# Binding an arginine and its hydrophobic surroundings on a phage-like protein

An arginine stood out at this site, bringing a positive charge to the edge of a largely hydrophobic patch. It belonged to the target, a phage-like protein from Gammaproteobacteria, and the starting design was a 66-residue minibinder with three helices.

Target sequence: MSIYKDAGHCISRVMSIEIHDGTSKPAWQNRFKASADDELLTSRIDDGLSPEERTTQDAMTRAMLKRTLADAQWHALAGKYSVNEGEVQEAARYLIPRVVSPAHHLFKTKCVMAWMVPERRRGLPANFYEIHTWDADGTPDRTLRRWRATTMRWLDDQVNAAHIVVESLLEENGLLLQSAA

Starting binder: LSLLFFMGIFVTVAYDVYEEGNEEYAKEMKKDFKQFFKSLGFSEEEIEKQMKKFLKELIEKERKKR

Folding the sequences together gives this model.
Amino acid sequence: MSIYKDAGHCISRVMSIEIHDGTSKPAWQNRFKASADDELLTSRIDDGLSPEERTTQDAMTRAMLKRTLADAQWHALAGKYSVNEGEVQEAARYLIPRVVSPAHHLFKTKCVMAWMVPERRRGLPANFYEIHTWDADGTPDRTLRRWRATTMRWLDDQVNAAHIVVESLLEENGLLLQSAA
Amino acid sequence: LSLLFFMGIFVTVAYDVYEEGNEEYAKEMKKDFKQFFKSLGFSEEEIEKQMKKFLKELIEKERKKR
């Protein structure tokens, strides 16, 4: 049964499941509230599933992804897309000590947080995103920019690798909608 | 996201650094995070209260995992 348009659509739905304790939704998700309403209606029509059947399928797909993705890939997806604050917190906890970067711990902590909640979504105060606030040692600006680029590239690589794995899993399990386009 | 959510992440990371044996660095991280929230207008007492609350909840979660 074909349910997902692509890996990104699948990830968006899987990470939007309210699985636990009723944690508040991240502010960046408000931007697609109208799209989410349209998506719910469209998804019923496009794939023939009721909302409950779709939720059940998304939960099963989520379990498959969690079981199959490397831990860094899973946490990178959760940190970037999950509606569950606890999962975002656990993702930060996992990623920060493991990100491959020459930067020190304070820089990596703030850099990973800025990556998870980019400034355009207004999740953190604007002065947080000034990279000099991520370092107390007077490190030259050129070095700070290189640390940020290296740190964020590693994180982006995890997300990109995760997309490839998700696409393959959806194909193997017959979960992709046939693309005429 | 609320600023309290981000305070929770800061506390969690500092706790992990402390548990890895780098107590001095964990203390410096906590100091930096407190200064950040003070610059946003939170009182020292409110910051300490919230950090203790998050730490208590974190430690309780860690005991349950073990």

All structures and binding effects described here were computed, and none was measured.

The arginine, R93, formed salt bridges with the binder's D16 and E62. The binder's first helix lay across the target's Q89, A92, I96 and M113, while its second covered L106, K110, P125 and F128. Each mutant was made from, and compared with, the best design up to that point, which I call the baseline.

## The first helix and its neighbours

With F5->L/E62->A introduced, the binder's predicted affinity fell. F5 had rested against the target's E85, V88 and Q89, and E62 had paired with R93. Leucine offers less surface than phenylalanine, and alanine cannot form a salt bridge, so either could have been responsible. The mutant could not be placed on the target with confidence, and the starting design remained the baseline.

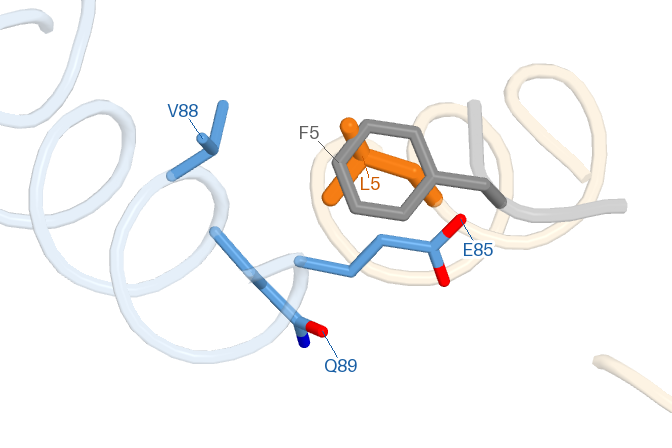
F5->L beside the target's E85, V88 and Q89, with the old side chain in gray, the new one in orange and target residues in blue. These views use one predicted model apiece and draw its polar contacts as dashes; the description keeps to bonds found in a majority of the models.

With F6->I/M29->G, the binder likely ranked far below the baseline in predicted binding. The F6 ring had covered the target's M113, V117, G123 and L124, whereas M29 had only grazed H105 and T109. Again there was no reliable model of the complex. Isoleucine may have been too short to span that patch, and glycine may have loosened the second helix.

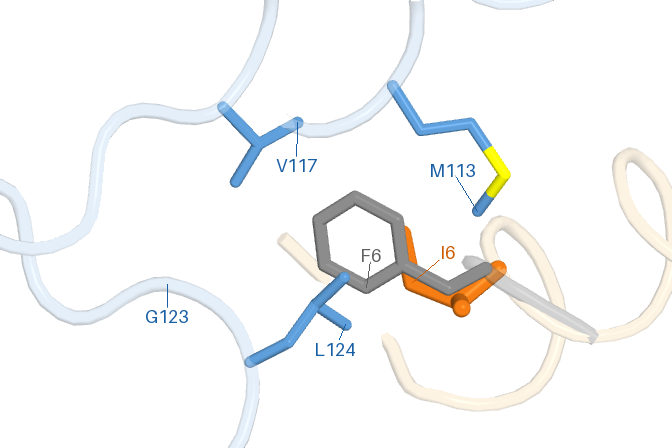
F6->I with the target's M113, V117, G123 and L124.

With F10->Y/V13->I, the binder appeared in the prediction to hold the target more tightly. Y10 kept the old ring's contact with the target's M113 and gave up T109 and F128, but it now hydrogen-bonded to K110. Position 13 stayed on I96 and exchanged T109 for R93. Along the second helix, E28 and D32 gained packing on L106 and K110 respectively, while Y25 lost two hydrogen bonds. An added hydroxyl near a lysine and a slightly larger hydrophobe were both plausible gains, and the pair became the new baseline.

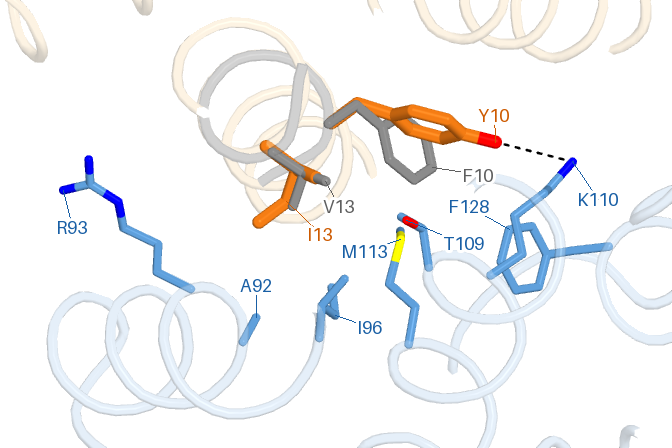
F10->Y/V13->I among the target's A92, R93, I96, T109, K110, M113 and F128.

By the model's reckoning, the Y15->L mutant was a far weaker binder than the baseline. Neither side chain made a lasting contact with the target, so the interface did not explain the loss. The tyrosine may have helped to support the binder's own fold.

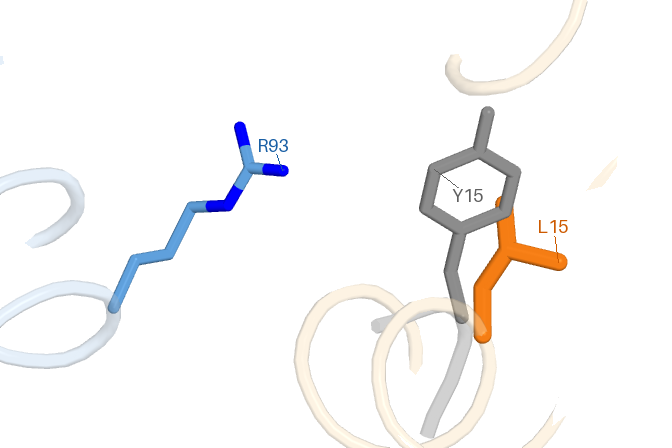
Y15->L, with the target's R93 shown.

Predicted affinity rose when L1->M/M29->I was introduced. In the baseline, L1 had lain against the target's W28 and V117, yet M1 only brushed E85. M29 had lightly touched L106 and T109, and I29 had no consistent partner in this model. Although the contacts offered no obvious reason for the gain, both substitutions were carried forward.

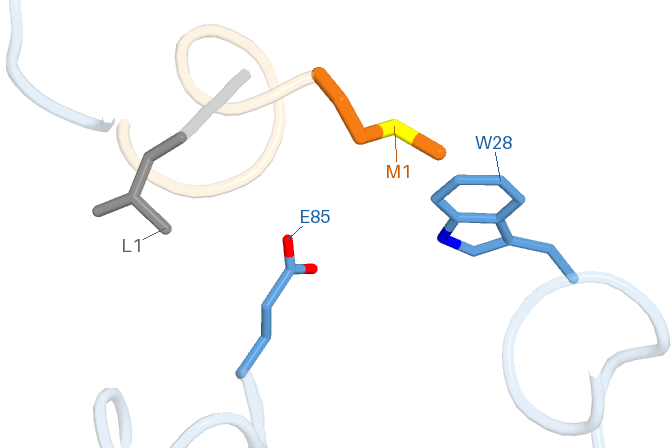
L1->M with the target's W28 and E85, the old binder laid onto the new pose.

## Acidic side chains facing the target's L106 and R93

E28->F placed the binder far below the baseline in predicted binding. The glutamate had leaned on the target's L106, and the phenylalanine kept that contact while also reaching A136. However, the binder's D32 lost its packing on L106 and K110, and I13 lost R93, even as F5, D16 and F36 picked up contacts. I suspect the ring disturbed the seating of the second helix, or that the lost charge mattered near K110.

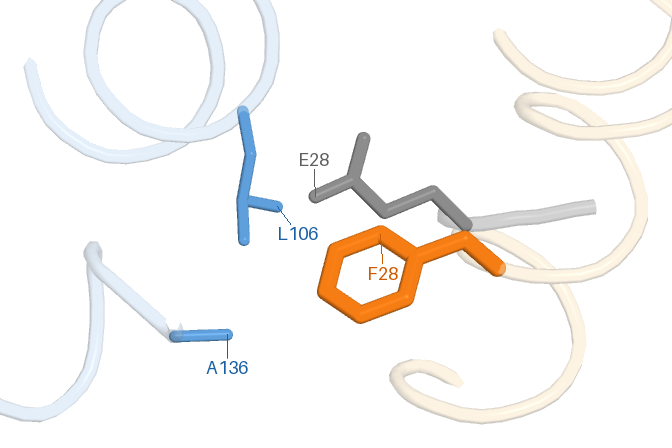
E28->F against the target's L106 and A136.

With E28->V/E62->Q, the modelled binder appeared to bind less tightly. Valine still packed on the target's L106, but Q62 was left just touching R93, where there had been a salt bridge. Glutamine is close to glutamate in size, which pointed to the missing charge, although the substitution at 28 removed an acid too and could have shared the blame.

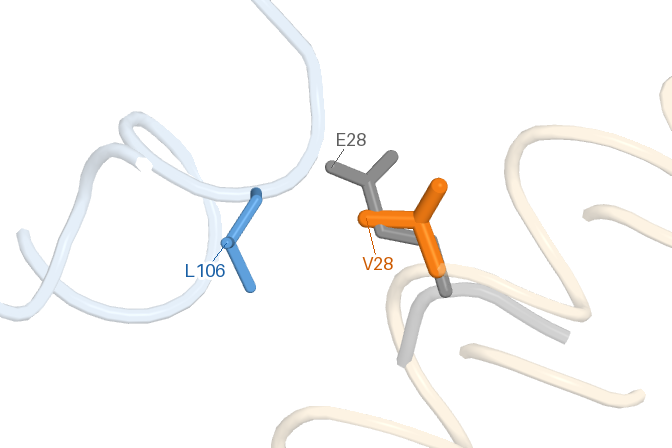
E28->V beside the target's L106.

The model judged E62->P/K64->N a weaker binder than the baseline. P62 lost the salt bridge to the target's R93 and found nothing in its place, while position 64 stayed clear of the target before and after. Proline also lacks the backbone NH that a helix needs, so it may have frayed the end of the third helix.

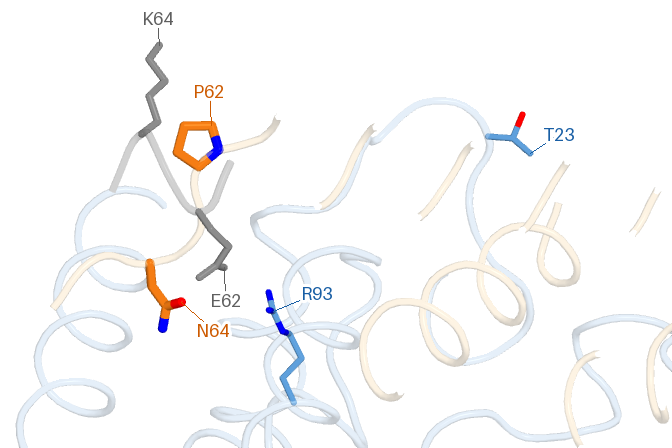
E62->P/K64->N with the target's T23 and R93.

## The rim around the target's H105 and K110

With V17->L introduced, computed affinity rose. The valine had made no persistent target contact in the baseline, and the longer leucine just reached H105. Further away, the backbone of the binder's S2 gained a hydrogen bond to E85, F5 settled on Q89 and I9 on A92, while I13 came off R93. Leucine favors a helix more than valine does, so a better-seated first helix may have counted for more than the light touch on H105. This mutant became the baseline.

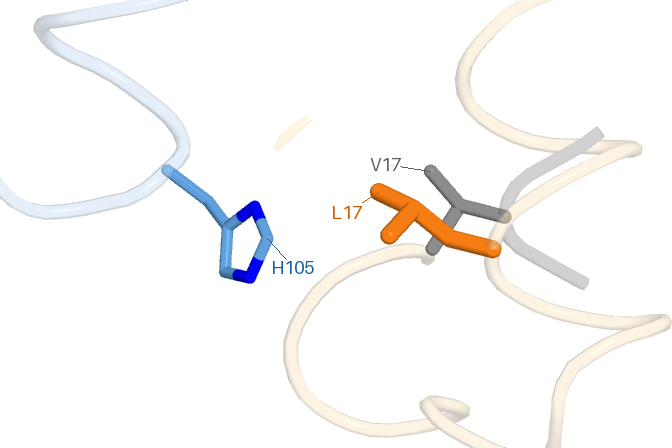
V17->L near the target's H105.

D32->E/L58->F likely ranked far beneath that baseline in modelled binding. E32 preserved the aspartate's packing on the target's L106 and K110 and its salt bridge to K110, and F58 pressed on R93, which leucine had hardly reached. The binder's S2 gained a hydrogen bond to E85 and K65 a salt bridge to E90, while the G8 backbone lost its hydrogen bond to Q89. So large a drop was hard to explain from these contacts, though either larger side chain might have strained the fit.

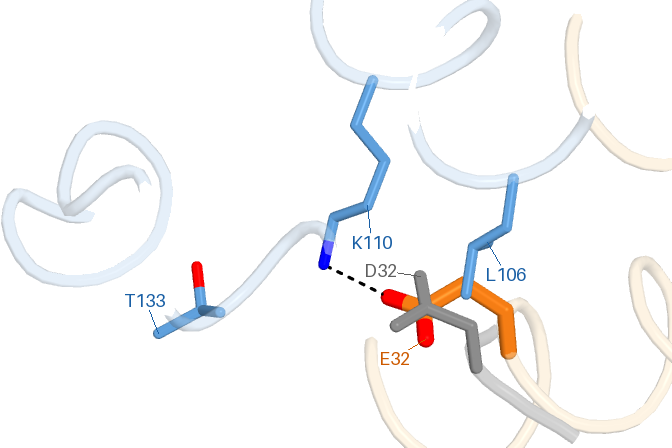
D32->E with the target's L106, K110 and T133.

## The N-terminal end, over the target's E85 and Q89

With S2->Y/I29->V, the binder appeared to bind less tightly in the prediction. Y2 packed on the target's F32, V117 and L124, but the backbone hydrogen bond to E85 disappeared. M1 left E85 and V88, G8 lost its bond to Q89, and F6 gained F128. Meanwhile I29, which in this baseline sat on L106 and T109, became a valine that only skimmed H105. The tyrosine may have drawn the N-terminus out of place, or the valine may have been too small.

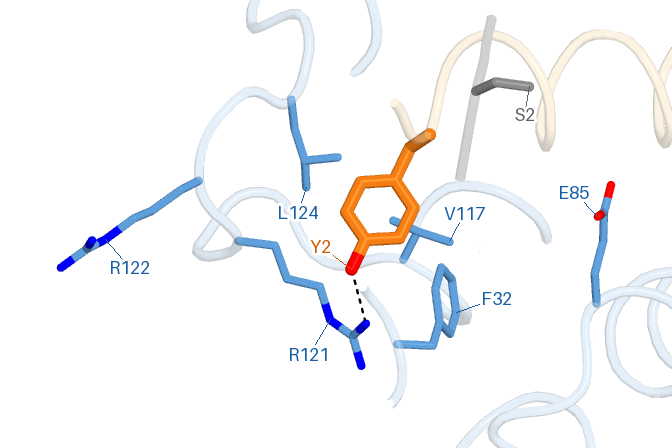
S2->Y among the target's F32, E85, V117, R121, R122 and L124.

By the model's estimate, F5->M/G8->K was a stronger binder than the baseline. M5 retained the phenylalanine's contacts with the target's E85 and V88 but released Q89. K8 now lay against Q89, replacing the glycine's backbone hydrogen bond, and S2 added a hydrogen bond to E85. Flexible methionine may have fitted where branched leucine had not, and replacing a glycine should steady a helix, but the two effects could not be separated. Both substitutions entered the baseline.

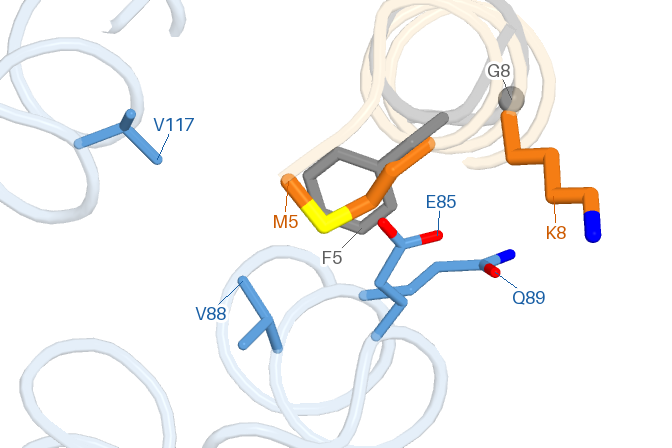
F5->M/G8->K with the target's E85, V88, Q89 and V117.

Predicted affinity dropped with K8->Y/L17->S. Tyrosine packed on the target's Q89 as lysine had, while S17 lost the faint contact with H105. Since leucine had already outperformed valine at 17, a small polar residue there was the natural suspect, though the tyrosine could not be cleared.

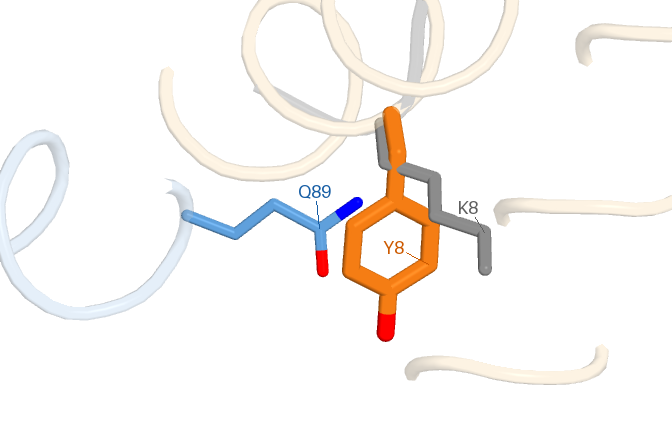
K8->Y against the target's Q89.

## Charge pairs with the target's E90, R93 and K110

K61->R/E62->R ranked far below the baseline in computed binding. K61 had formed a salt bridge with the target's E90, which R61 did not maintain despite carrying the same charge. R62 put a positive charge next to R93, where glutamate had supplied a negative one. Losing two ion pairs and adding a repulsion would readily account for the result.

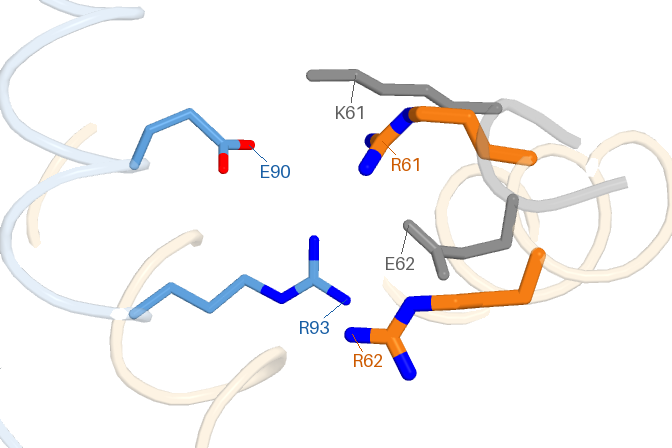
K61->R/E62->R facing the target's E90 and R93.

With L3->F/E62->R, the modelled binder again appeared to bind far less tightly. Position 3 traded a glancing contact with the target's L124 for equally light ones with G123 and P125. R62 once more sat close to R93, the binder's K65 no longer did, and M1 lost V88. The charge reversal at 62 was common to this mutant and the previous one, making it the likeliest cause of both large losses.

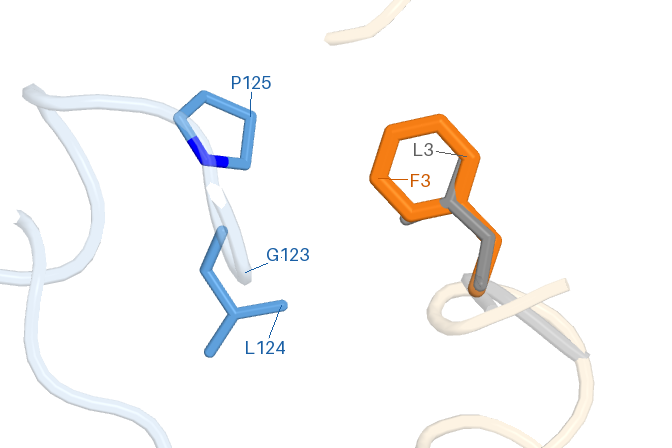
L3->F near the target's G123, L124 and P125.

The model rated D32->S/K64->R a weaker binder than the baseline. Serine still touched the target's L106, but offered K110 only a hydrogen bond in place of packing and a salt bridge. Position 64 again had no stable target contact. Since the glutamate mutant had also fared badly, position 32 may have needed both the charge and the short reach of aspartate, though neither substitution was made alone.

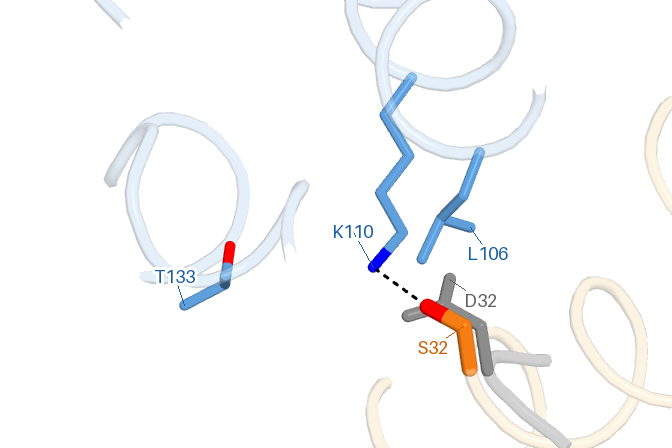
D32->S with the target's L106, K110 and T133.

## The interface as a whole

The best design overall was the F5->M/G8->K mutant, which differed from the start by L1->M/F5->M/G8->K/F10->Y/V13->I/V17->L/M29->I. It was predicted to bind far better than the starting design, with a confidently modelled interface.

Final binder: MSLLMFMKIYVTIAYDLYEEGNEEYAKEIKKDFKQFFKSLGFSEEEIEKQMKKFLKELIEKERKKR

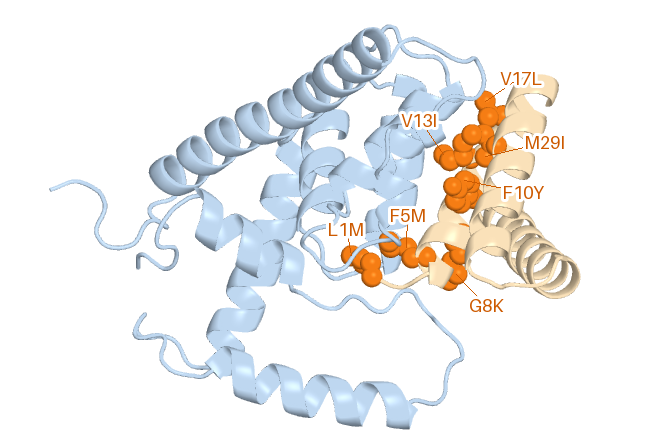
The final complex, with the target in pale blue, the binder in pale orange and the side chains that differ from the start as orange spheres.

The predictions favored a hydrophobic centre held between charge pairs. The binder's F6, I9, Y10 and I13 covered the target's A92, I96, M113, V117 and L124, while I29, F36 and L40 covered L106, T109, P125 and F128. The preferred designs had methionines at 1 and 5 and a serine at 2 beside the target's E85, lysine at 8 against Q89, and leucine at 17. Of these, only the leucine was tested alone.

At the rim, the models favored acids at 16 and 62 facing the target's R93, aspartate at 32 facing K110, and lysine at 61 facing E90. Every mutant that gave up E62 was predicted to bind more weakly, most severely with arginine, although each carried a second substitution. The predictions also argued for keeping Y15 and E28, and against shrinking the side chains at 6, 17 or 29. Added aromatic bulk at 2, 3, 8, 28 or 58 appeared only in weaker-ranked designs, even when it made new contacts.